Design review of an antibody Fv against a ParE-like toxin

The target was a ParE-like toxin domain-containing protein from a bacterial type II toxin-antitoxin system.

Target sequence: MKIYQSSLFEKKVKKMTKAEKEALDREVKNIAENPNIGEEKKGDLKGVFVHKFKLKTNLYLLAYRRADKDLELVMIGSHENYYRDLKSYLKSK

Starting Fv, with heavy (H:) and light (L:) chains each numbered sequentially: VH: QVQLVQSGAEVKKPGSSVKVSCKASGYSFNYYSISWVRQAPGQGLEYLGIILIFFDALNYNEKFKGRVTITADKSTSTAYMELSSLRSEDTAVYYCARHPFSEDEDFGAMAVWGQGTMVTVSS VL: DVVMTQSPLSLPVTLGQPASISCRSSQSLLDDDGDTLLYWFQQRPGQSPRRLIYEASNRDSGVPDRFSGSGSGTDFTLKISRVEAEDVGVYYCMQELLRPRTFGQGTKLEIK

Here is the predicted structure of the unmutated complex.
């Protein structure tokens, strides 16, 4: 399985703390073992899966796509404005 | 201290592949990203792609559509770039460059560069 | 792709005089967090590129204070207040906001 990243994912990860990145890494590994763990979205986000996880008091949302046997990490963010930013990114692609 | 040391120059025939290595030292390899950039003789710089080593996550310049493969070996702190189906236009110096893990710890893209690897494609 | 346009492409300068290099992007380089993702690199003859300026105006550690970057949006400038012999080389701007990352064509600085 190959893992790809979007430009949006790279941008968001760069702004995360070390602890946040370590939590994210554990969740990326969980998705790699079971790509259906996230909720498949509908409408404007069709084909996008979202996996939620907590770190301390914050809820994080990891958006990804499946492509055959591969994964694309589309976005990581906290609850606020997450879906707005994700929709905007996907329309500009 | 912080260093990226690349493999030596290569001469290749059209249609073959080349794999360039970039060995990192003096920092925590897994916590940074490595990008690849090339420079044709007498010309400017062209971006090929990046690997976020921590996640093993890839992003390629679409211009190289299926010809570029970037990998990393965490156990040897070494990144690799492989370019397949080589053409004469691929003759260039290939560089690896390090990107920050976090804005809190490091500032911006491509602060540290490898010495470059000349790849010559000729019949 | 974001097109990065540098001018001039060739810049002969008298030793000790100022130099100014322009870089224009086809799109704004301001991100949604307020950062300007424009970088300047110097490549001396026979060497790897060296980063001089990050995020438009911030000088890297060990870069002489005669180098300064300025600009916002789409128009950026690298200035050298007094050119020294060691400043000979090619200067590149780069944008990191949109993929793929793209560079300007380069500006070759030479001593007259």
């Amino acid at each position: 399985m190959k893992i790809y990243q979007s430009s949006l994912f790279e941008k968001k990860v760069k702004k995360m703390t070390k602890a946040e990145k370590e939590a994210l890494d554990r969740e990326v590994k969980n998705i790699a073992e079971n790509p259906n763990i996230g909720e498949e979205k509908k409408g404007d986000l069709k084909g996008v899966f979202v996996h939620k996880f907590k770190l301390k008091t914050n809820l994080y949302l990891l958006a990804y796509r499946r492509a055959d046997k591969d994964l694309e990490l589309v976005m990581i963010g906290s609850h606020e404005n997450y879906y707005r930013d994700l929709k905007s990114y996907l329309k500009s692609k | 201290q912080v260093q990226l040391v690349q493999s030596g120059a290569e001469v290749k025939k059209p249609g073959s592949s080349v794999k360039v290595s970039c060995k990192a030292s003096g920092y925590s390899f897994n916590y940074y990203s490595i990008s690849w950039v090339r420079q044709a003789p007498g010309q400017g710089l062209e971006y090929l792609g990046i690997i976020l080593i921590f996640f093993d996550a890839l992003n390629y310049n679409e211009k190289f559509k299926g010809r570029v493969t970037i990998t990393a070996d965490k156990s040897t702190s070494t990144a690799y770039m492989e370019l397949s189906s080589l053409r004469s236009e691929d003759t260039a110096v290939y560089y690896c460059a390090r990107h920050p893990f976090s804005e809190d710890e490091d500032f911006g893209a491509m602060a540290v560069w490898g010495q470059g690897t000349m790849v010559t494609v000729s019949s | 792709d974001v097109v990065m346009t540098q001018s001039p492409l060739s810049l002969p300068v008298t030793l000790g005089q100022p130099a100014s290099i322009s870089c224009r992007s086809s799109q704004s380089l301001l991100d949604d967090d307020g950062d300007t993702l424009l970088y300047w690199f110097q490549q001396r003859p026979g060497q790897s590129p060296r980063r001089l300026i990050y995020e438009a105006s911030n000088r890297d550690s060990g870069v002489p204070d005669r180098f300064s970057g300025s600009g916002s949006g789409t128009d950026f400038t690298l200035k050298i207040s007094r050119v020294e012999a060691e400043d000979v080389g090619v200067y590149y701007c780069m944008q990191e906001l949109l993929r793929p990352r793209t560079f300007g064509q380069g500006t070759k600085l030479e001593i007259k």

Nothing was measured in a laboratory: every structure and outcome here was a computational prediction.

The first design carried H:Phe55Leu in CDR-H2. The starting Fv could not be placed reliably on the target, so the phenylalanine's contacts were unknown. As modeled, the mutation appeared to enhance binding greatly, and this design became the incumbent. The leucine settled against target Phe9, Leu24, Asp25 and Val28. This largely hydrophobic patch between helices probably accommodated a compact aliphatic side chain better than a ring.

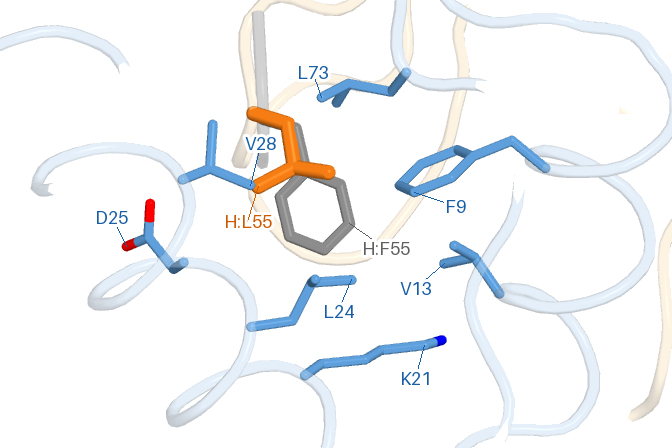
H:Phe55Leu near target Phe9, Leu24, Asp25 and Val28, with the old side chain gray, the new one orange and target residues blue. Dashes in these pictures mark polar contacts in a single prediction; the description keeps to bonds found in a majority of the models.

H:Phe101Tyr added a hydroxyl to a CDR-H3 ring that only grazed target Lys14. The prediction marked it as probably a neutral change, and the incumbent stayed. The tyrosine lay against target Lys18 and Lys21, hydrogen-bonding to the backbone of the former and, through its own backbone, to the latter. These added contacts brought no evident benefit.

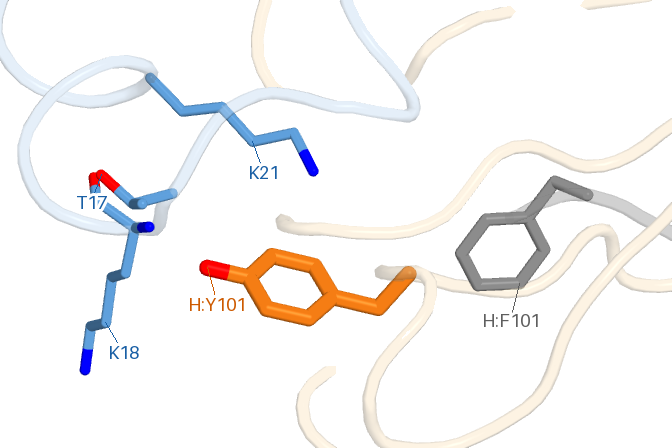
H:Phe101Tyr near target Thr17, Lys18 and Lys21, with the old binder overlaid on the new pose.

H:Leu58Ile altered a CDR-H2 residue that paired its backbone with those of target Ile3 and Gln5 and rested against Tyr4 on the same strand. The model suggested that affinity was lower than before, so leucine was retained. Isoleucine preserved the backbone bonds but lost Tyr4, and H:Leu52 lost contact with target Gln5. Branching nearer the backbone may have kept the side chain from reaching the ring.

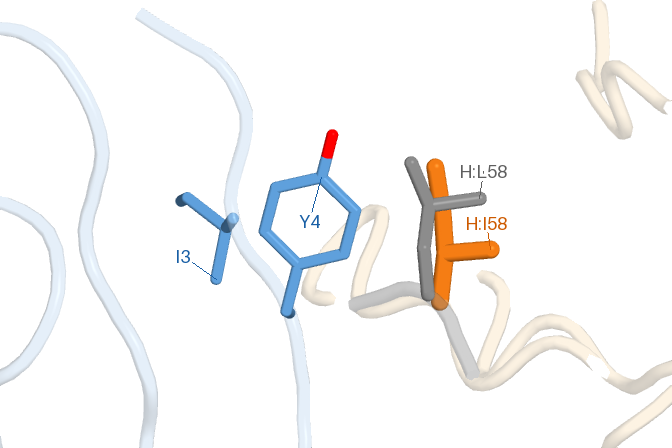
H:Leu58Ile beside target Ile3 and Tyr4.

H:Leu55Tyr replaced the leucine lodged against target Phe9, Leu24, Asp25 and Val28. With this mutation, predicted affinity fell steeply, and the design was dropped. No reliable pose remained to inspect. Since phenylalanine had also left the pose uncertain, the patch seemed to lack room for an aromatic ring.

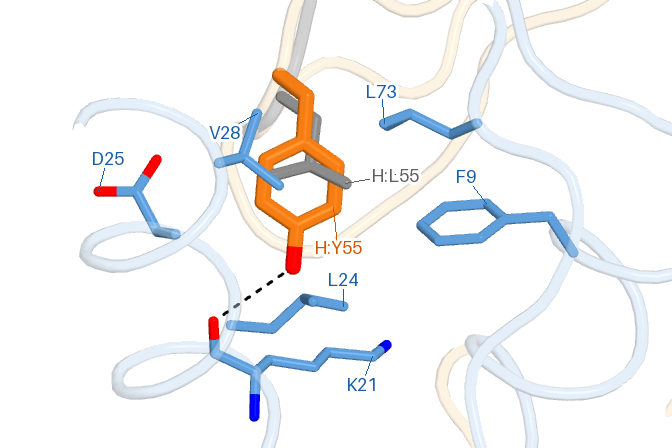
H:Leu55Tyr with target Phe9, Leu24, Asp25 and Val28.

H:Asn59Thr changed a CDR-H2 asparagine that hydrogen-bonded to the backbone of target Gln5. The variant's computed affinity decreased sharply relative to the incumbent, which was kept. Threonine still bonded to that backbone, and the only loss elsewhere was a presumably unfavorable approach of L:Asp32 to target Asp85. The contacts did not explain the drop.

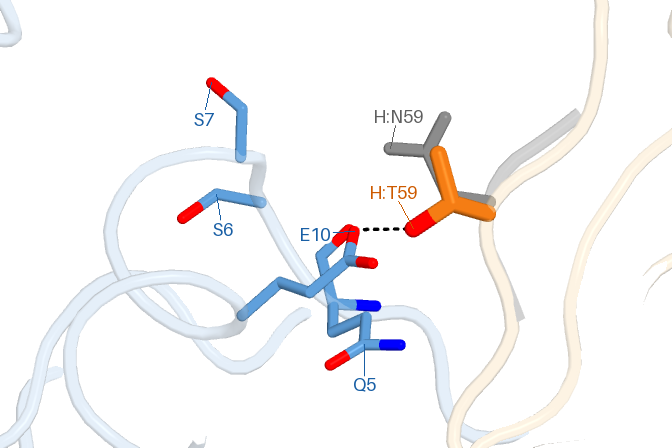
H:Asn59Thr near target Gln5, Ser6, Ser7 and Glu10.

In CDR-L1, L:Asp33Tyr replaced an aspartate that leaned on target Lys11 and formed a salt bridge with Lys15. In the model this appeared to impair binding, and it was not adopted. The tyrosine touched both lysines and hydrogen-bonded to target Lys12, but the salt bridge was gone. On so basic a helix, neutral contacts were probably a poor exchange for a negative charge.

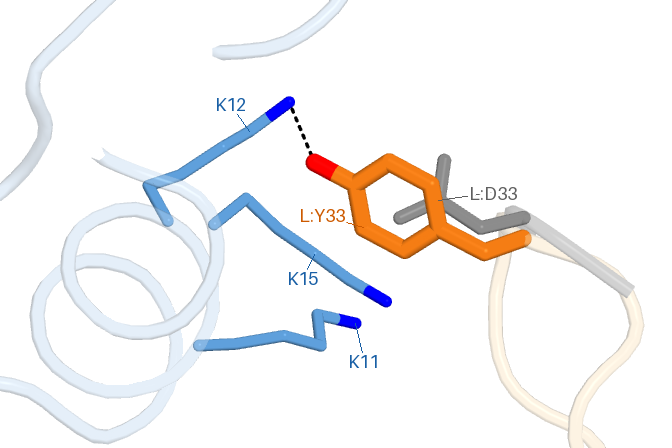
L:Asp33Tyr with target Lys11, Lys12 and Lys15.

L:Asp32Phe removed the adjacent aspartate, which paired with target Lys11 but also sat near the like charge of target Asp85. The computed verdict was probably no change in binding, and the incumbent stood. Phenylalanine merely brushed target Tyr89, while L:Asp35 took up a salt bridge to Lys11. That substitute pairing, along with relief from repulsion, may have offset the loss.

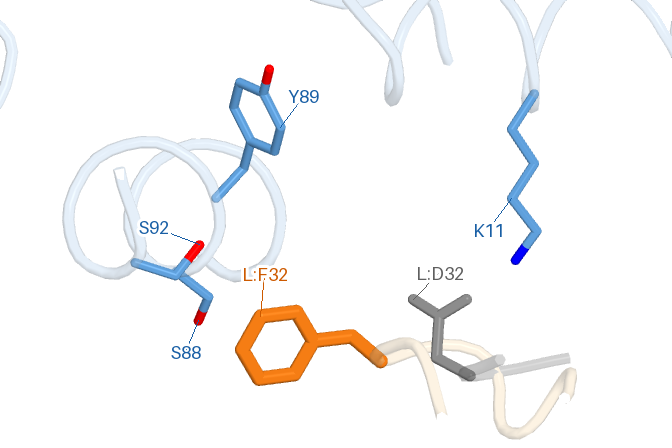
L:Asp32Phe near target Lys11, Ser88, Tyr89 and Ser92.

L:Asp31Trp put a large ring in place of an aspartate that lay against target Lys11 and formed a salt bridge with it. The model put affinity far lower than before, and the mutation was discarded. Tryptophan contacted target Leu8 and Lys11, but the salt bridge vanished, as did that of L:Asp32. Its bulk likely disturbed charge pairing beyond its own position.

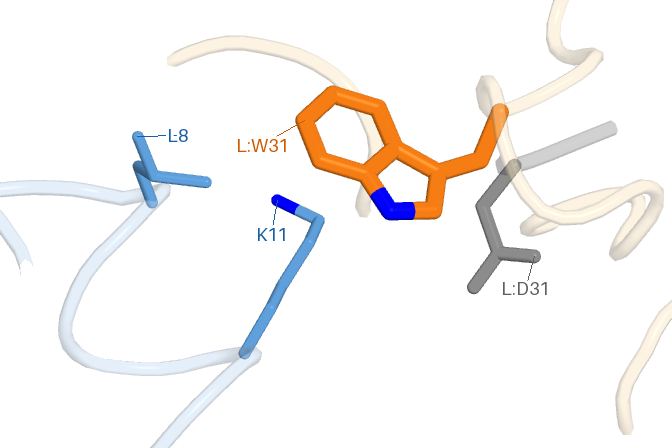
L:Asp31Trp beside target Leu8 and Lys11.

L:Asp35Tyr, in the same loop, replaced a salt-bridge partner of target Lys15. Once the binder was modified this way, its expected affinity fell, so the aspartate stayed. Tyrosine found no lasting contact with the target, and L:Asp31 no longer nestled against target Lys11. Again, the lysine-rich helix seemed to prefer an acidic partner.

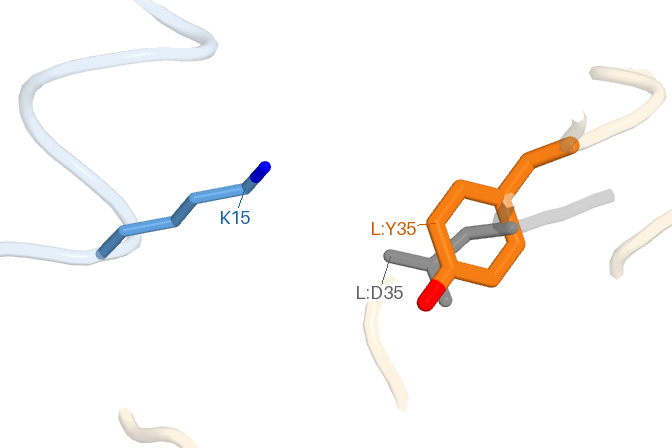
L:Asp35Tyr with target Lys15.

In CDR-H3, H:Ser102Ala removed the hydroxyl from a serine that hydrogen-bonded to the backbone of target Lys14. Predicted affinity increased relative to the incumbent, and this design took its place. Alanine bonded backbone to backbone with Lys14 and packed against target Lys15. H:Tyr31 gained a backbone hydrogen bond to target Lys21 and H:Glu103 reached Lys18, although H:Leu52 lost Gln5. The smaller side chain may have let the loop seat more closely.

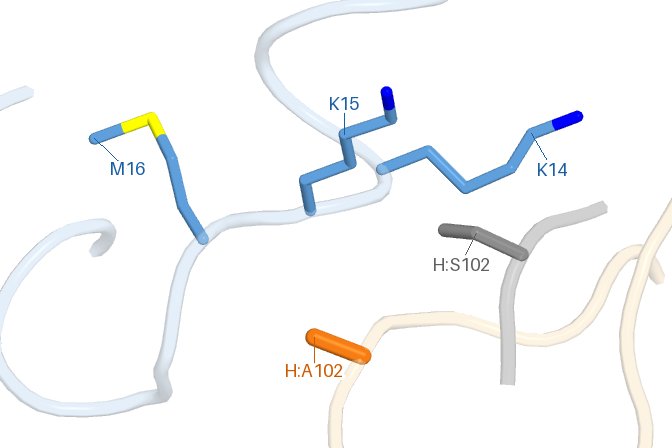
H:Ser102Ala near target Lys14, Lys15 and Met16, with the old binder overlaid on the new pose.

H:Ala102Gln lengthened that alanine, which held the backbone of target Lys14 and touched Lys15. The modeled mutation appeared to weaken binding, and alanine was kept. Glutamine only skimmed target Lys14, Met16 and Thr17, without the backbone bond, and H:Glu103 lost target Lys18. Taken with the serine result, this suggested a close fit best served by a small nonpolar residue.

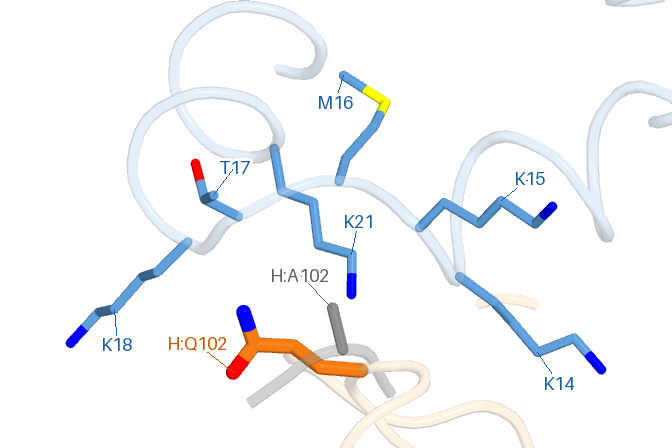
H:Ala102Gln near target Lys14, Lys15, Met16 and Thr17.

H:Ile50Val shortened a CDR-H2 side chain in marginal contact with target Gln5 and Glu10. The prediction read as probably a worse binder, and the design was set aside. Valine made the same faint contacts, which left the decline unexplained.

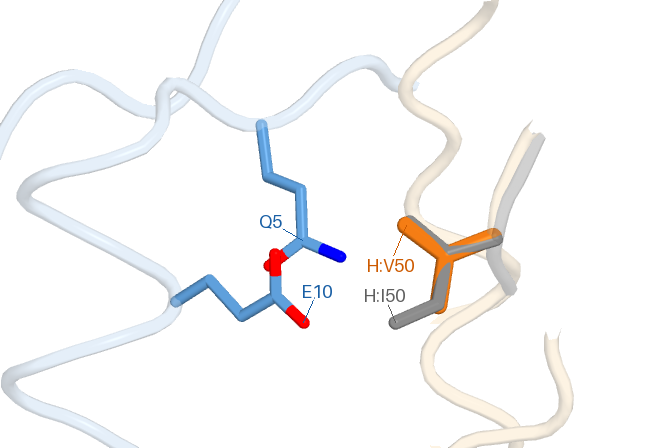
H:Ile50Val with target Gln5 and Glu10.

H:Phe54Ile replaced a CDR-H2 ring lying across target Val13, Lys21 and Asp25. The model suggested higher affinity than before, and the mutation joined H:Phe55Leu and H:Ser102Ala in the incumbent. Isoleucine kept Lys21 and Asp25 and exchanged Val13 for target Glu22, against which H:Tyr31 now also packed. The smaller side chain plausibly let both heavy-chain loops fit this helix better.

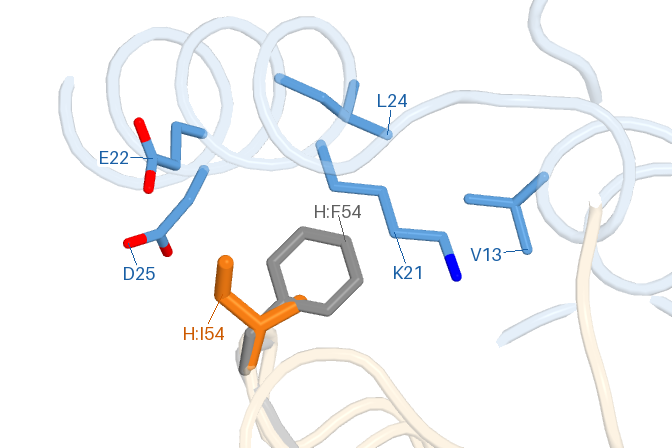
H:Phe54Ile among target Val13, Lys21, Glu22 and Asp25.

H:Leu58Ile was then made on this incumbent, where leucine still paired with the backbones of target Ile3 and Gln5 and touched Tyr4. With the mutation, computed affinity fell, and leucine remained. The backbone bonds survived and the Tyr4 contact disappeared. Nothing else was lost this time, which strengthened the inference that packing against Tyr4 mattered.

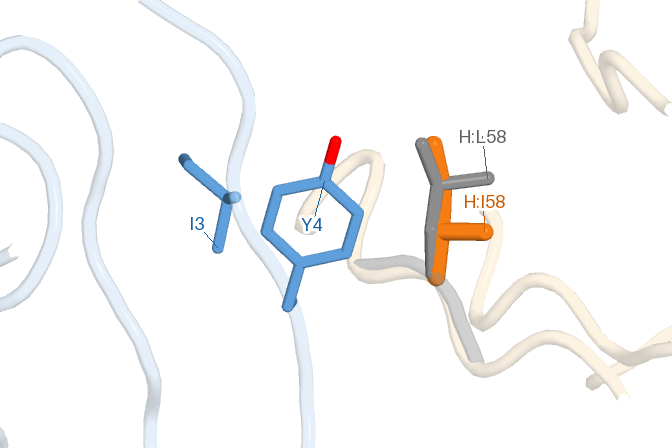
H:Leu58Ile next to target Ile3 and Tyr4.

H:Leu52Tyr enlarged a CDR-H2 residue that rested on target Val13. This variant's predicted affinity was far below the incumbent's, and it went no further. Tyrosine kept Val13 and reached target Lys21, while L:Arg99 gained contacts with target Gln5 and Ser6. However, the backbones of H:Ala57 and H:Gly108 lost their hydrogen bonds to target Gln5 and Lys14, respectively, and H:Phe101 came away from Lys14. The ring probably pushed the surrounding loops out of position.

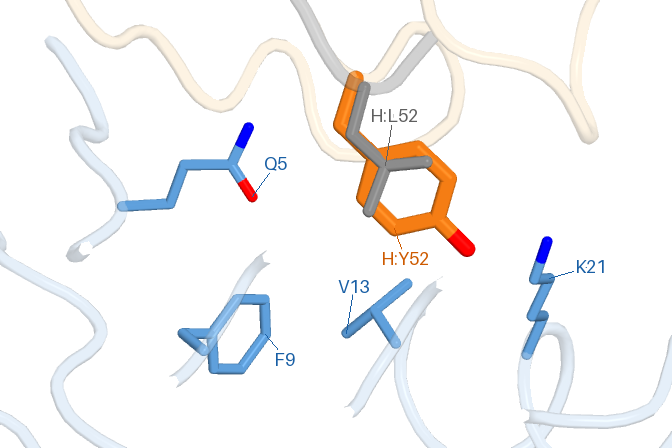
H:Leu52Tyr among target Gln5, Phe9, Val13 and Lys21.

H:Leu55Ile moved the branch point of the side chain contacting target Phe9, Leu24, Asp25 and Val28. As modeled, it appeared to leave binding essentially unaffected, and the incumbent was retained. Isoleucine met the same residues, and H:Tyr31 added packing against target Lys21. The patch apparently accepted either aliphatic isomer, in contrast to the aromatic residues.

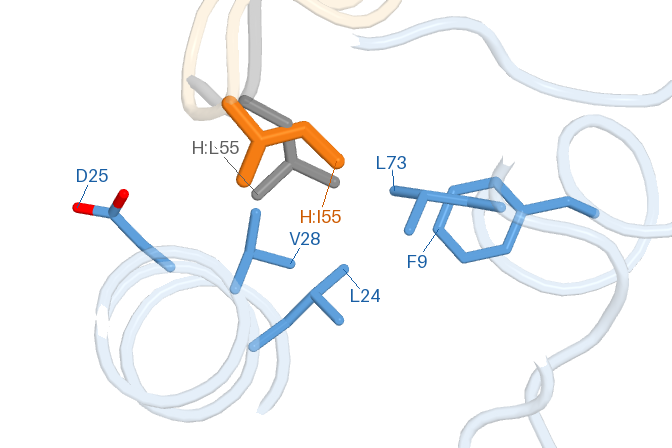
H:Leu55Ile among target Phe9, Leu24, Asp25, Val28 and Leu73.

H:Leu58Thr put a small polar residue in place of the leucine that lay on target Tyr4 and bonded to the Ile3 and Gln5 backbones. It was predicted to be a probable step down in binding and was not carried forward. Like isoleucine, threonine kept the backbone pairing and lost Tyr4. Both branch at the beta carbon, so leucine's shape and reach were the likely advantage.

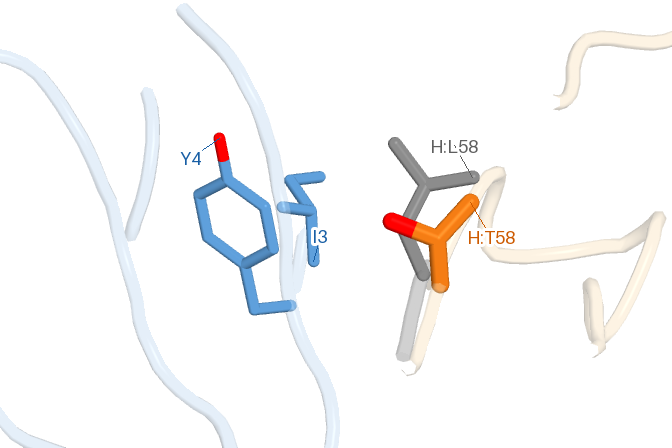
H:Leu58Thr beside target Ile3 and Tyr4.

In CDR-H1, H:Tyr31Arg replaced a tyrosine that packed against target Lys18 and Glu22 and hydrogen-bonded to Glu22 and, through its backbone, to Lys21. The model suggested much lower affinity than before, and tyrosine stayed. Arginine held no stable target contact, H:Phe101 lost target Lys18, and H:Gly108 lost its bond to target Lys14. Losing the ring and bringing a positive charge near the lysines may both have contributed.

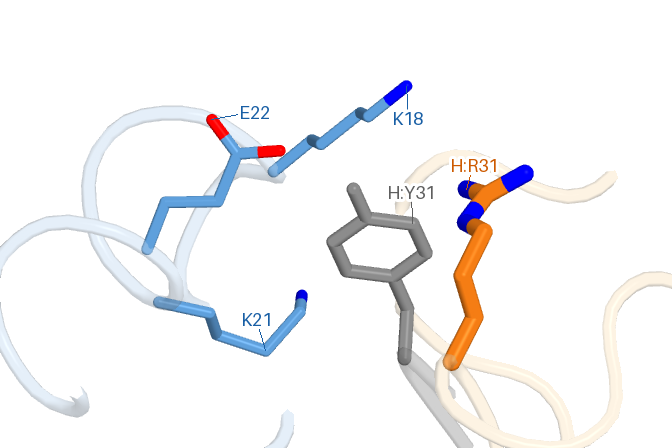
H:Tyr31Arg near target Lys18, Lys21 and Glu22.

The best design overall combined H:Phe54Ile, H:Phe55Leu and H:Ser102Ala. It had a confidently modeled interface and was predicted to bind far better than the starting Fv.

Its sequence was: VH: QVQLVQSGAEVKKPGSSVKVSCKASGYSFNYYSISWVRQAPGQGLEYLGIILIILDALNYNEKFKGRVTITADKSTSTAYMELSSLRSEDTAVYYCARHPFAEDEDFGAMAVWGQGTMVTVSS VL: DVVMTQSPLSLPVTLGQPASISCRSSQSLLDDDGDTLLYWFQQRPGQSPRRLIYEASNRDSGVPDRFSGSGSGTDFTLKISRVEAEDVGVYYCMQELLRPRTFGQGTKLEIK

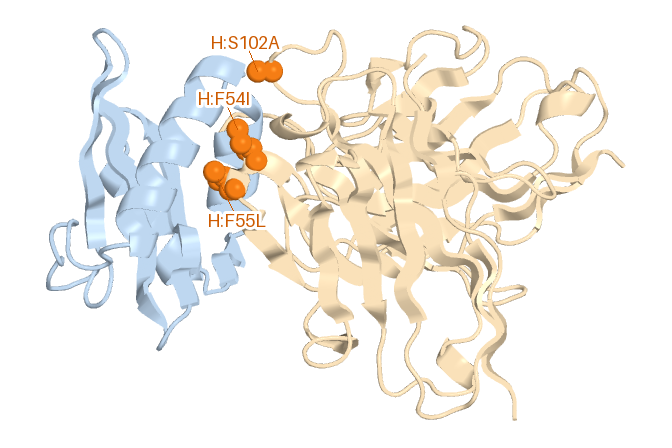
The whole final complex, with the target pale blue, the binder pale orange and the side chains that differ from the start as orange spheres.

The predictions favored a binder anchored by aliphatic side chains in CDR-H2. Leucine or isoleucine at H:55 suited the patch around target Phe9, Leu24 and Val28, isoleucine at H:54 suited the helix bearing Lys21, Glu22 and Asp25, and leucine at H:52 suited Val13. Along the target strand, they favored backbone pairing with Ile3 and Gln5, with H:Leu58 reaching Tyr4. H:Asn59 and H:Ile50 were also preferred to their replacements, for reasons the contacts did not reveal.

Opposite the target's lysines, the predictions favored H:Tyr31 by Lys18 and Lys21, a small alanine at H:102 against the Lys14 backbone, and either phenylalanine or tyrosine at H:101. They also favored aspartates at L:31, L:33 and L:35 near target Lys11 and Lys15, whereas L:32 tolerated phenylalanine. In the final model, L:Glu96 formed a salt bridge with target Lys14, and L:Arg99 and L:Arg101 did so with target Glu10, though none was varied. The predictions argued against aromatic rings at H:52, H:54 and H:55, beta-branched residues at H:58, glutamine at H:102, arginine at H:31, and trading the favored CDR-L1 charges for aromatic bulk.